Scientist: The target is a peptidyl-prolyl cis-trans isomerase from Bacteroidota: MKTKIVLFFAIGMLISCMNPQPRKPVSIKTVSEDETSILLNKSIIKNEEAVFKALMAKDSLTAYIASPNGFWYTYNVKSTNLQLPEVGDKILYTFDVFNVENNLIYGAQEIGLQSYVVDKQELLEGLRNGLKLMHEGDVVTFLFPSHKVYGYAGDQNKIGINQSLIYKVQLIKINKKNESN

The starting nanobody, numbered sequentially along its chain, is: QVQLVESGGGLVQPGGSLRLSCAASGFLIMFSAMNWVRQPPGKGLEWVSGIEPHRGTTVYADSVEGRFTIIRDNDKKMVYLQMTSLKTEDTAVYYCAKDLVPGDEEALEDLQHEGQGTQVTVSS

Co-folded model of the target and the binder:
């Protein structure tokens, strides 16, 4: 009886340890520091959204779509292909990166051709969600708040802290899982 | 034109250290997953290590974890493999690869050599 109870507790603890949820930072910080960080992030997001809303209002002839994933986008080219990227597909794409003044930061030729296996590789959140909206042959302009791309850290090169970005993405090819063989 | 050039291989004793270099051109390496793969004598390609784009999260094969370190220098367009505690089993031709998915053996078998690779020989 006692041995079964001990084994039961040990199994339960091992299961919790072996299958941990991603830990939220259980911070030893004070509550006021956490509240300050949350308020700052909300303020940053609000300001970046206001910049994009003003940009879209000035570009009134363009049809922008709000994504539930927290960015806006518009089609430069909308293909007639029906293929969408799915988990495990290998996609080939190119993109340009602009600041909110529409000045080029990184060009597609400089960046080079991109290859991505959907949800099997790391990718910036904005791109990961944006590519899933695209059919093969689409060209889409994305308006990404900074937290969808490089966030507060930037890229330690040309992209600064909390910098909103405009991506112009061309999805060239979708190689479907199980059909590429 | 994408080009990857490996260097820094050589003959080293077991327990020794060596640093491999990969010079990249024709693309920005910070936007791509960069990898080291190796081909032991008489065997197929084996994935060794990778570094993810941007944040640079590093991933290692179990056989090299704790002994090898992948390093990226975006400004110099260089990727390095710092190898320590080398074993005879580490003897191989080492190749640098762009956008390789770890654990995809079919991709490894189809991988065309972009460069000559660099020979590492660990021998007593």
């Amino acid at each position: 009886m006692k041995t079964k109870i001990v084994l039961f507790f040990a199994i339960g603890m091992l299961i919790s340890c072996m299958n941990p949820q991603p830990r939220k930072p259980v911070s030893i910080k004070t509550v006021s520091e956490d509240e300050t960080s949350i308020l700052l992030n909300k303020s940053i997001i609000k300001n970046e959204e206001a910049v994009f809303k003003a940009l879209m209002a000035k570009d009134s002839l363009t049809a922008y779509i709000a994504s539930p994933n927290g960015f806006w986008y518009t089609y430069n080219v909308k293909s007639t292909n029906l293929q969408l990227p799915e988990v495990g597909d290998k996609i080939l794409y190119t993109f340009d990166v602009f600041n909110v003044e529409n000045n080029l930061i990184y060009g597609a030729q400089e960046i080079g051709l991109q290859s991505y296996v959907v949800d099997k590789q790391e990718l910036l959140e904005g791109l990961r969600n944006g590519l899933k909206l695209m059919h093969e042959g689409d060209v889409v302009t994305f308006l990404f708040p900074s937290h969808k791309v490089y966030g507060y850290a930037g890229d330690q090169n040309k992209i600064g802290i909390n910098q909103s970005l405009i991506y112009k993405v061309q999805l060239i090819k979708i190689n479907k899982k199980n059909e590429s063989n | 034109q994408v080009q990857l050039v490996e260097s820094g291989g050589g003959l080293v004793q077991p327990g020794g250290s060596l640093r491999l270099s990969c010079a990249a051109s024709g693309f920005l390496i910070m936007f791509s997953a960069m990898n080291w793969v190796r081909q032991p004598p008489g065997k197929g390609l084996e994935w060794v290590s990778g570094i993810e784009p941007h944040r640079g999260t590093t991933v290692y094969a179990d056989s090299v974890e704790g002994r090898f370190t992948i390093i990226r220098d975006n400004d110099k367009k260089m990727v390095y493999l710092q190898m320590t505690s080398l074993k005879t089993e580490d003897t191989a031709v080492y190749y640098c690869a762009k956008d390789l998915v770890p654990g995809d053996e079919e991709a490894l078998e189809d991988l065309q050599h972009e460069g000559q690779g660099t020979q590492v020989t660990v021998s007593s």

Colleague: All structures and effects here come from comparing computed predictions, not from measurements.

Scientist: Is H54L+P102F in the binder a neutral change for predicted binding?

Colleague: No, it's beneficial, and this mutant becomes the current lead. In CDR2, H54 rests against target L124 and Y150 and hydrogen-bonds to the tyrosine. Leucine instead makes nonpolar contact with target L123 and L124. Binder L100 also gains a backbone hydrogen bond to target Q121. Position 102 has no lasting contact either way, but neither substitution can take sole credit.

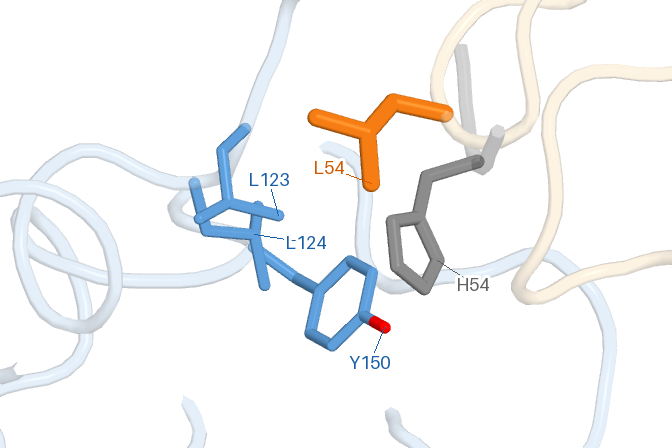
H54L, with the old side chain gray, the new one orange, and target L123, L124 and Y150 blue. These views use one predicted model apiece and draw its polar contacts as dashes; the text goes by what most predictions agree on, which may be fewer bonds.

Scientist: What is the net effect on binding when the current lead takes L28N?

Colleague: A predicted net gain, so it is kept. Both versions of this CDR1 residue pair their backbone with that of target E110 and I111, in a helix. Asparagine gives up packing against target Y106 and I111 and adds a hydrogen bond to E110, though that trade alone may not explain the gain.

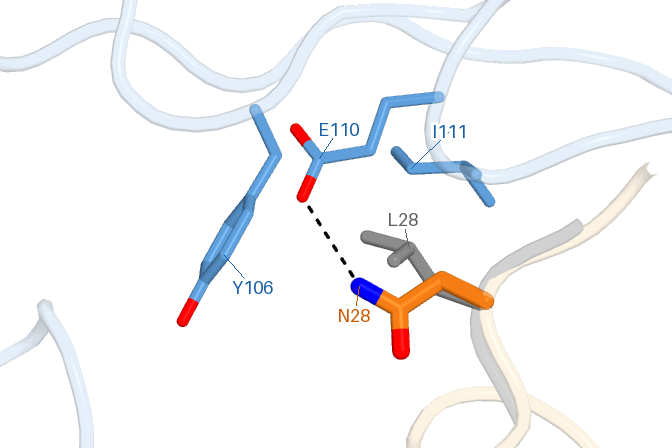
L28N beside target Y106, E110 and I111.

Scientist: Gain, loss or no change from F31V+L100T?

Colleague: A large predicted loss, and the pair is dropped. Binder F31 nestles against target F95, Y106 and I111, while binder L100 bonds through its backbone to target Q121. The mutant cannot be placed reliably. Valine may be too small for that hydrophobic patch, but threonine could share the blame.

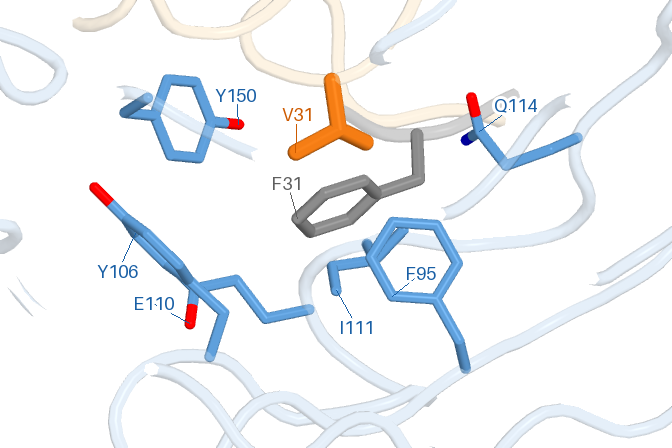
F31V among target residues including F95, Y106 and I111.

Scientist: Does L54H+T57N show enhanced predicted affinity over the current lead?

Colleague: No, comparable, so the lead stays. Histidine recovers its hydrogen bond to target Y150 in place of leucine's contacts with L123 and L124, and neither residue at 57 consistently reaches the target. The two arrangements at 54 may be of similar value.

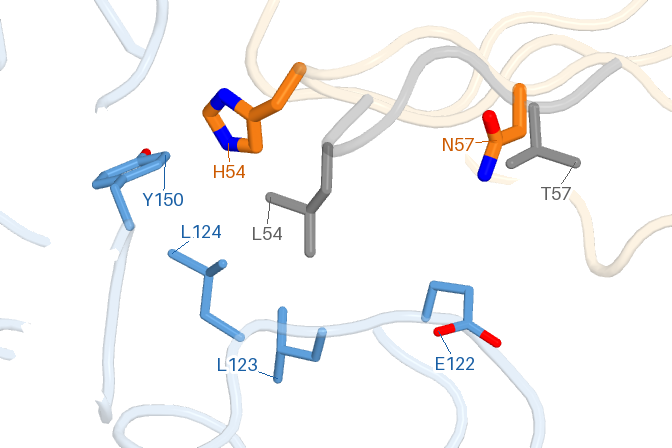
L54H+T57N with target E122, L123, L124 and Y150.

Scientist: Is P53R+T57N neutral as far as binding goes?

Colleague: No, it's predicted to be beneficial, and both substitutions carry forward. Where proline has no stable contact, R53 hydrogen-bonds to the target backbone at S115 and E122 and lies against L123. N57 only grazes target E122. Arginine's reach and hydrogen-bond donors suit backbone carbonyls, making it the likelier contributor, although the pair isn't separated.

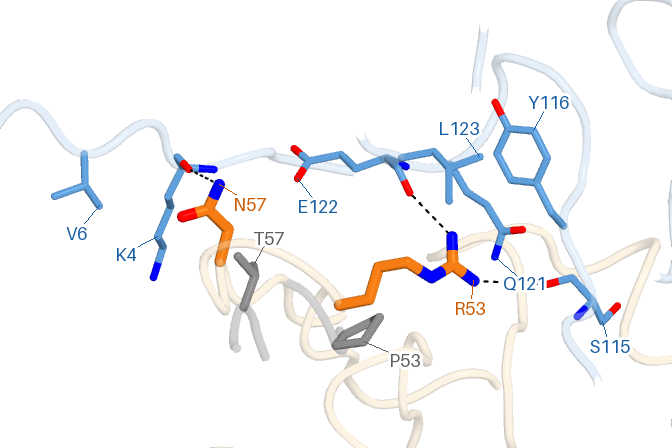
P53R+T57N with target residues including S115, E122 and L123.

Scientist: What does altering the current lead to E52D+D99E do to binding overall?

Colleague: It brings a large predicted net loss. D52 keeps a negative charge near target E122 but no longer packs against it. In CDR3, D99 hydrogen-bonds with target S115 and Q121, whereas the longer glutamate merely brushes S115. The binder shifts: its F31 gains a backbone bond to target Q114, but N28 loses its bond to target I111, and L100 and V101 let go of target Q121. Side-chain length seems to matter even with charge preserved.

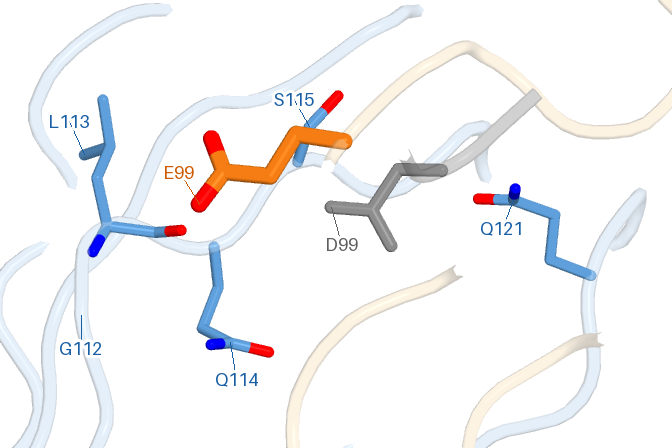
D99E with target G112, L113, Q114, S115 and Q121.

Scientist: Does F31R give a gain, a loss or no change?

Colleague: A large predicted loss. No reliable bound arrangement emerges, and this time position 31 alone is responsible. Target F95, Y106 and I111 offer an aromatic and aliphatic surface that presumably suits a phenyl ring far better than a charged group, which is costly to remove from water.

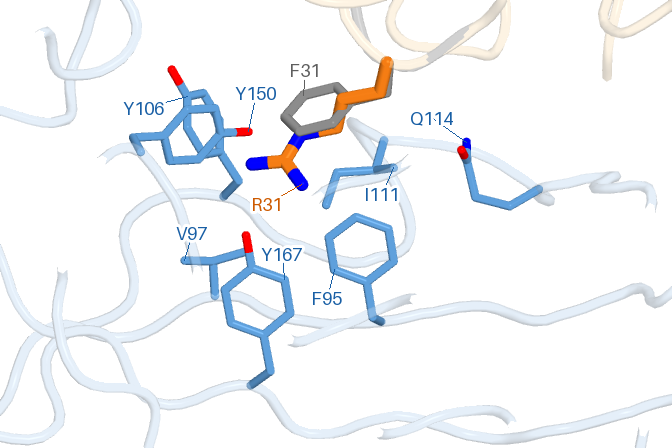
F31R overlaid on the earlier design's pose, with target residues including F95, Y106 and I111.

Scientist: Is affinity expected to be enhanced in the E52G+R53P mutant?

Colleague: No, greatly diminished. The mutant has no dependable placement. It removes the side chain at 52 that leans on target E122, along with the arginine that bonds to the target backbone. Earlier leads dock with P53, which casts suspicion on the flexible glycine or on the combination.

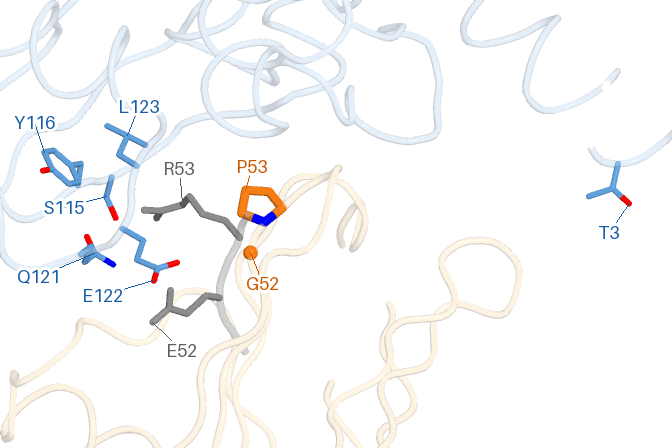
E52G+R53P with target residues including S115, E122 and L123.

Scientist: Is L100N a neutral change for binding?

Colleague: No, it's detrimental in the prediction. Both residues make the same backbone hydrogen bond to target Q121, so the contacts don't explain the difference. The current lead keeps leucine.

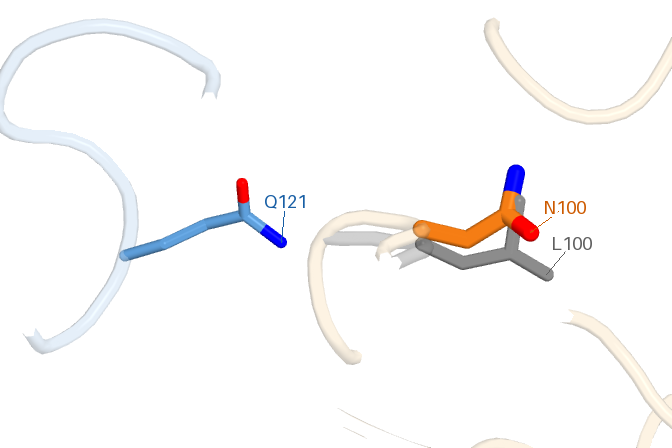
L100N beside target Q121.

Scientist: What is the net effect of putting T58I into the current lead?

Colleague: No net effect on computed binding, and it isn't adopted. Neither side chain, at the edge of CDR2, holds a contact with the target, which probably explains the indifference.

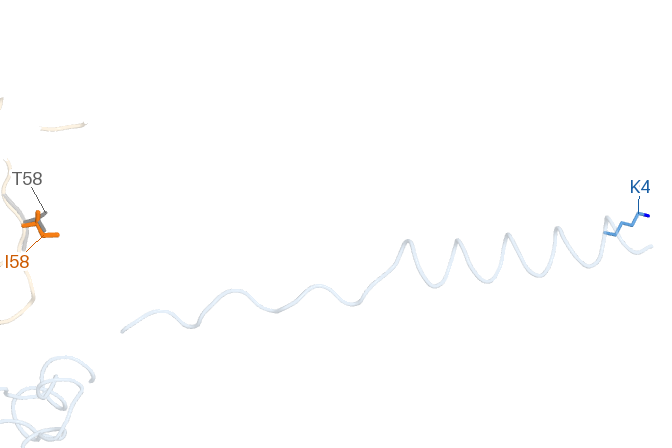
T58I with target K4.

Scientist: Gain, loss or no change from N28M?

Colleague: No predicted change, so N28 stays. Methionine gives up the extra hydrogen bond to target E110, packs against Y106, E110 and I111, and retains the backbone pairing. That extra bond therefore looks dispensable. Leucine makes the same contacts as methionine, so its poorer showing remains unexplained.

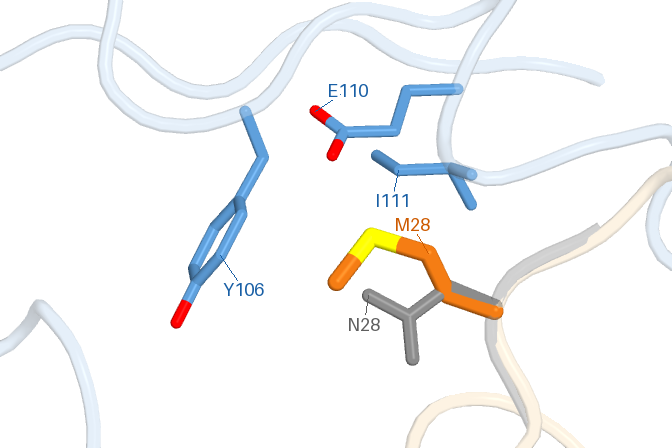
N28M beside target Y106, E110 and I111.

Scientist: Does E52Y+V59Y show enhanced modelled affinity over the current lead?

Colleague: No, sharply diminished. Y52 still touches target E122 and removes the close approach of two negative charges, which would ordinarily seem helpful. Binder position 59 has no persistent contact before or after. The contacts don't account for the loss, and either bulky ring could be responsible.

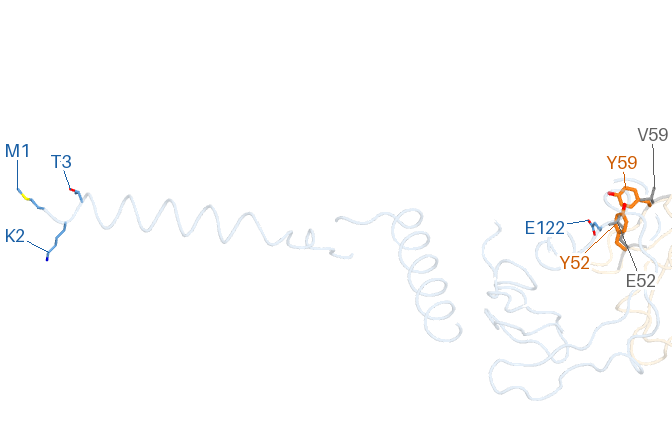
E52Y+V59Y with target M1, K2, T3 and E122.

Scientist: As far as binding goes, is E52H+G103V neutral?

Colleague: No, it's predicted to be strongly detrimental. Histidine also keeps contact with target E122 without the like charge, and binder R55 gains a hydrogen bond to the backbone of target Y150. Position 103 engages the target in neither form. Nothing there explains the drop, though replacing glycine might restrict the shape of CDR3.

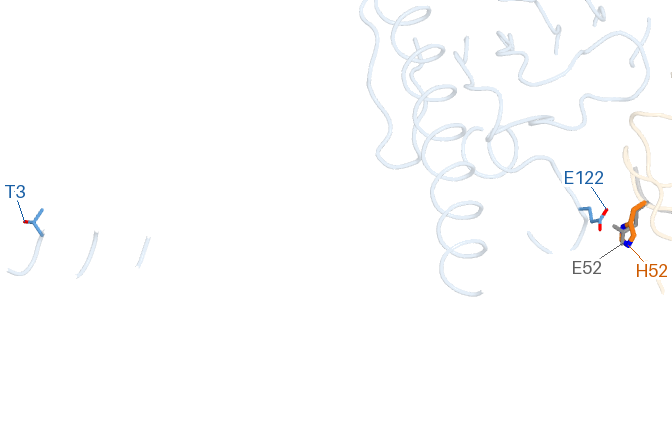
E52H with target T3 and E122.

Scientist: What is the net effect on binding of R53I?

Colleague: A large computed net loss. The binder docks differently, with I53 touching target E122 and bonding to it through its own backbone. Arginine's links to target S115 and L123 are gone. A short, branched hydrocarbon cannot donate side-chain hydrogen bonds, so this single substitution supports the idea that arginine helps set the binder's orientation.

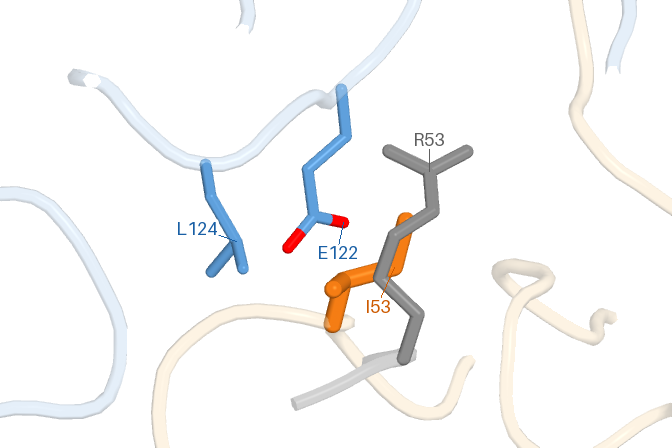
R53I with target E122 and L124, the earlier binder overlaid on the mutant's pose.

Scientist: And from D99E+V101W, gain, loss or no change?

Colleague: A large predicted loss. W101 meets the same target residues as valine, V117, K120 and Q121, but E99 loses aspartate's hydrogen bonds and only skims target L113, Q114 and S115. The binder shifts, and its F31 again gains a backbone bond to target Q114. Bonds from binder N28, R53 and L100 to target I111, E122 and Q121, respectively, disappear. The resemblance to the other D99E mutant points toward glutamate, without isolating it.

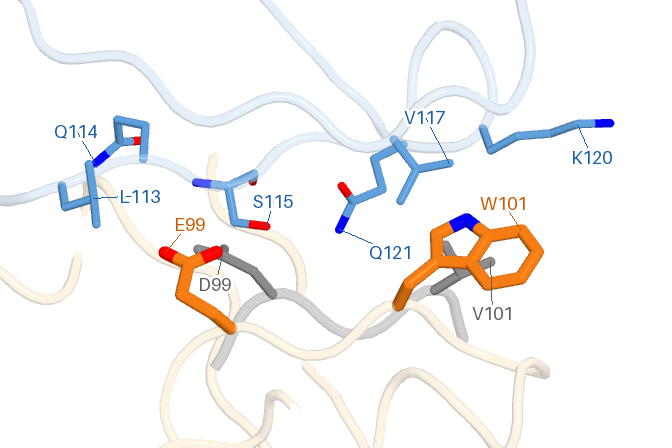
D99E+V101W with target L113, Q114, S115, V117, K120 and Q121.

Scientist: Does V59Q+V101M have enhanced predicted affinity over the current lead?

Colleague: No, diminished. Methionine keeps valine's target partners, V117, K120 and Q121, and position 59 still makes no regular contact. Binder N57 settles against target E122, but D99 loses its backbone bond to target Q121. A longer side chain at 101 may disturb the neighboring loop backbone, though V59Q could contribute.

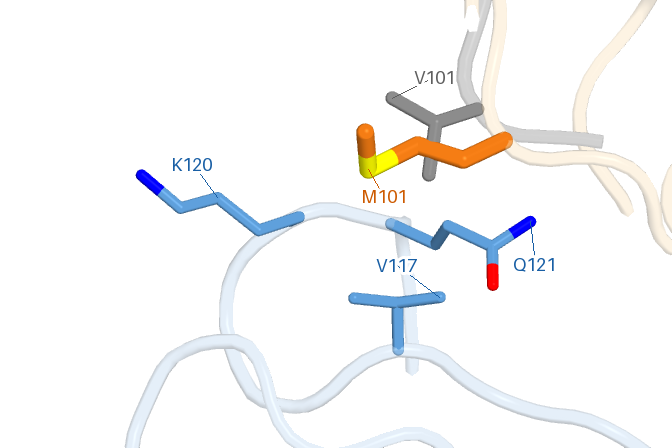
V101M beside target V117, K120 and Q121.

Scientist: Which design comes out best overall?

Colleague: The one carrying L28N+P53R+H54L+T57N+P102F, which has a confidently modelled interface and is predicted to bind far better than the start: QVQLVESGGGLVQPGGSLRLSCAASGFNIMFSAMNWVRQPPGKGLEWVSGIERLRGNTVYADSVEGRFTIIRDNDKKMVYLQMTSLKTEDTAVYYCAKDLVFGDEEALEDLQHEGQGTQVTVSS

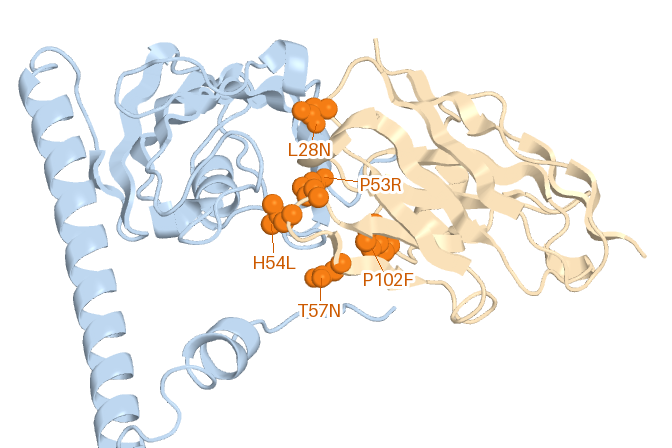
The final complex, with the target pale blue, the binder pale orange and side chains that differ from the start as orange spheres.

Scientist: What does this target want from a binder?

Colleague: The predictions favor hydrophobic packing combined with hydrogen bonds that involve backbone. In CDR1, that means phenylalanine at 31 against target F95, Y106 and I111, with binder M30 alongside on target Y106 and D155. Asparagine and methionine serve equally at 28, whose backbone pairs with target E110 and I111.

In CDR2, they favor arginine at 53, reaching the target backbone at S115 and E122. Leucine at 54 covers target E122, L123 and L124, though histidine appears acceptable. At CDR3, binder K98 bonds to the backbone of target L113, the short D99 holds target S115 and Q121, and L100 adds a backbone bond to Q121. The compact V101 sits against target V117, K120 and Q121.

The clearest things to avoid are arginine at 31, isoleucine at 53 and asparagine at 100. Lengthening 99, enlarging 101 and replacing E52 also look unfavorable, though that evidence comes only from paired substitutions. Even beside the like charge of target E122, the predictions favor leaving binder E52 in place.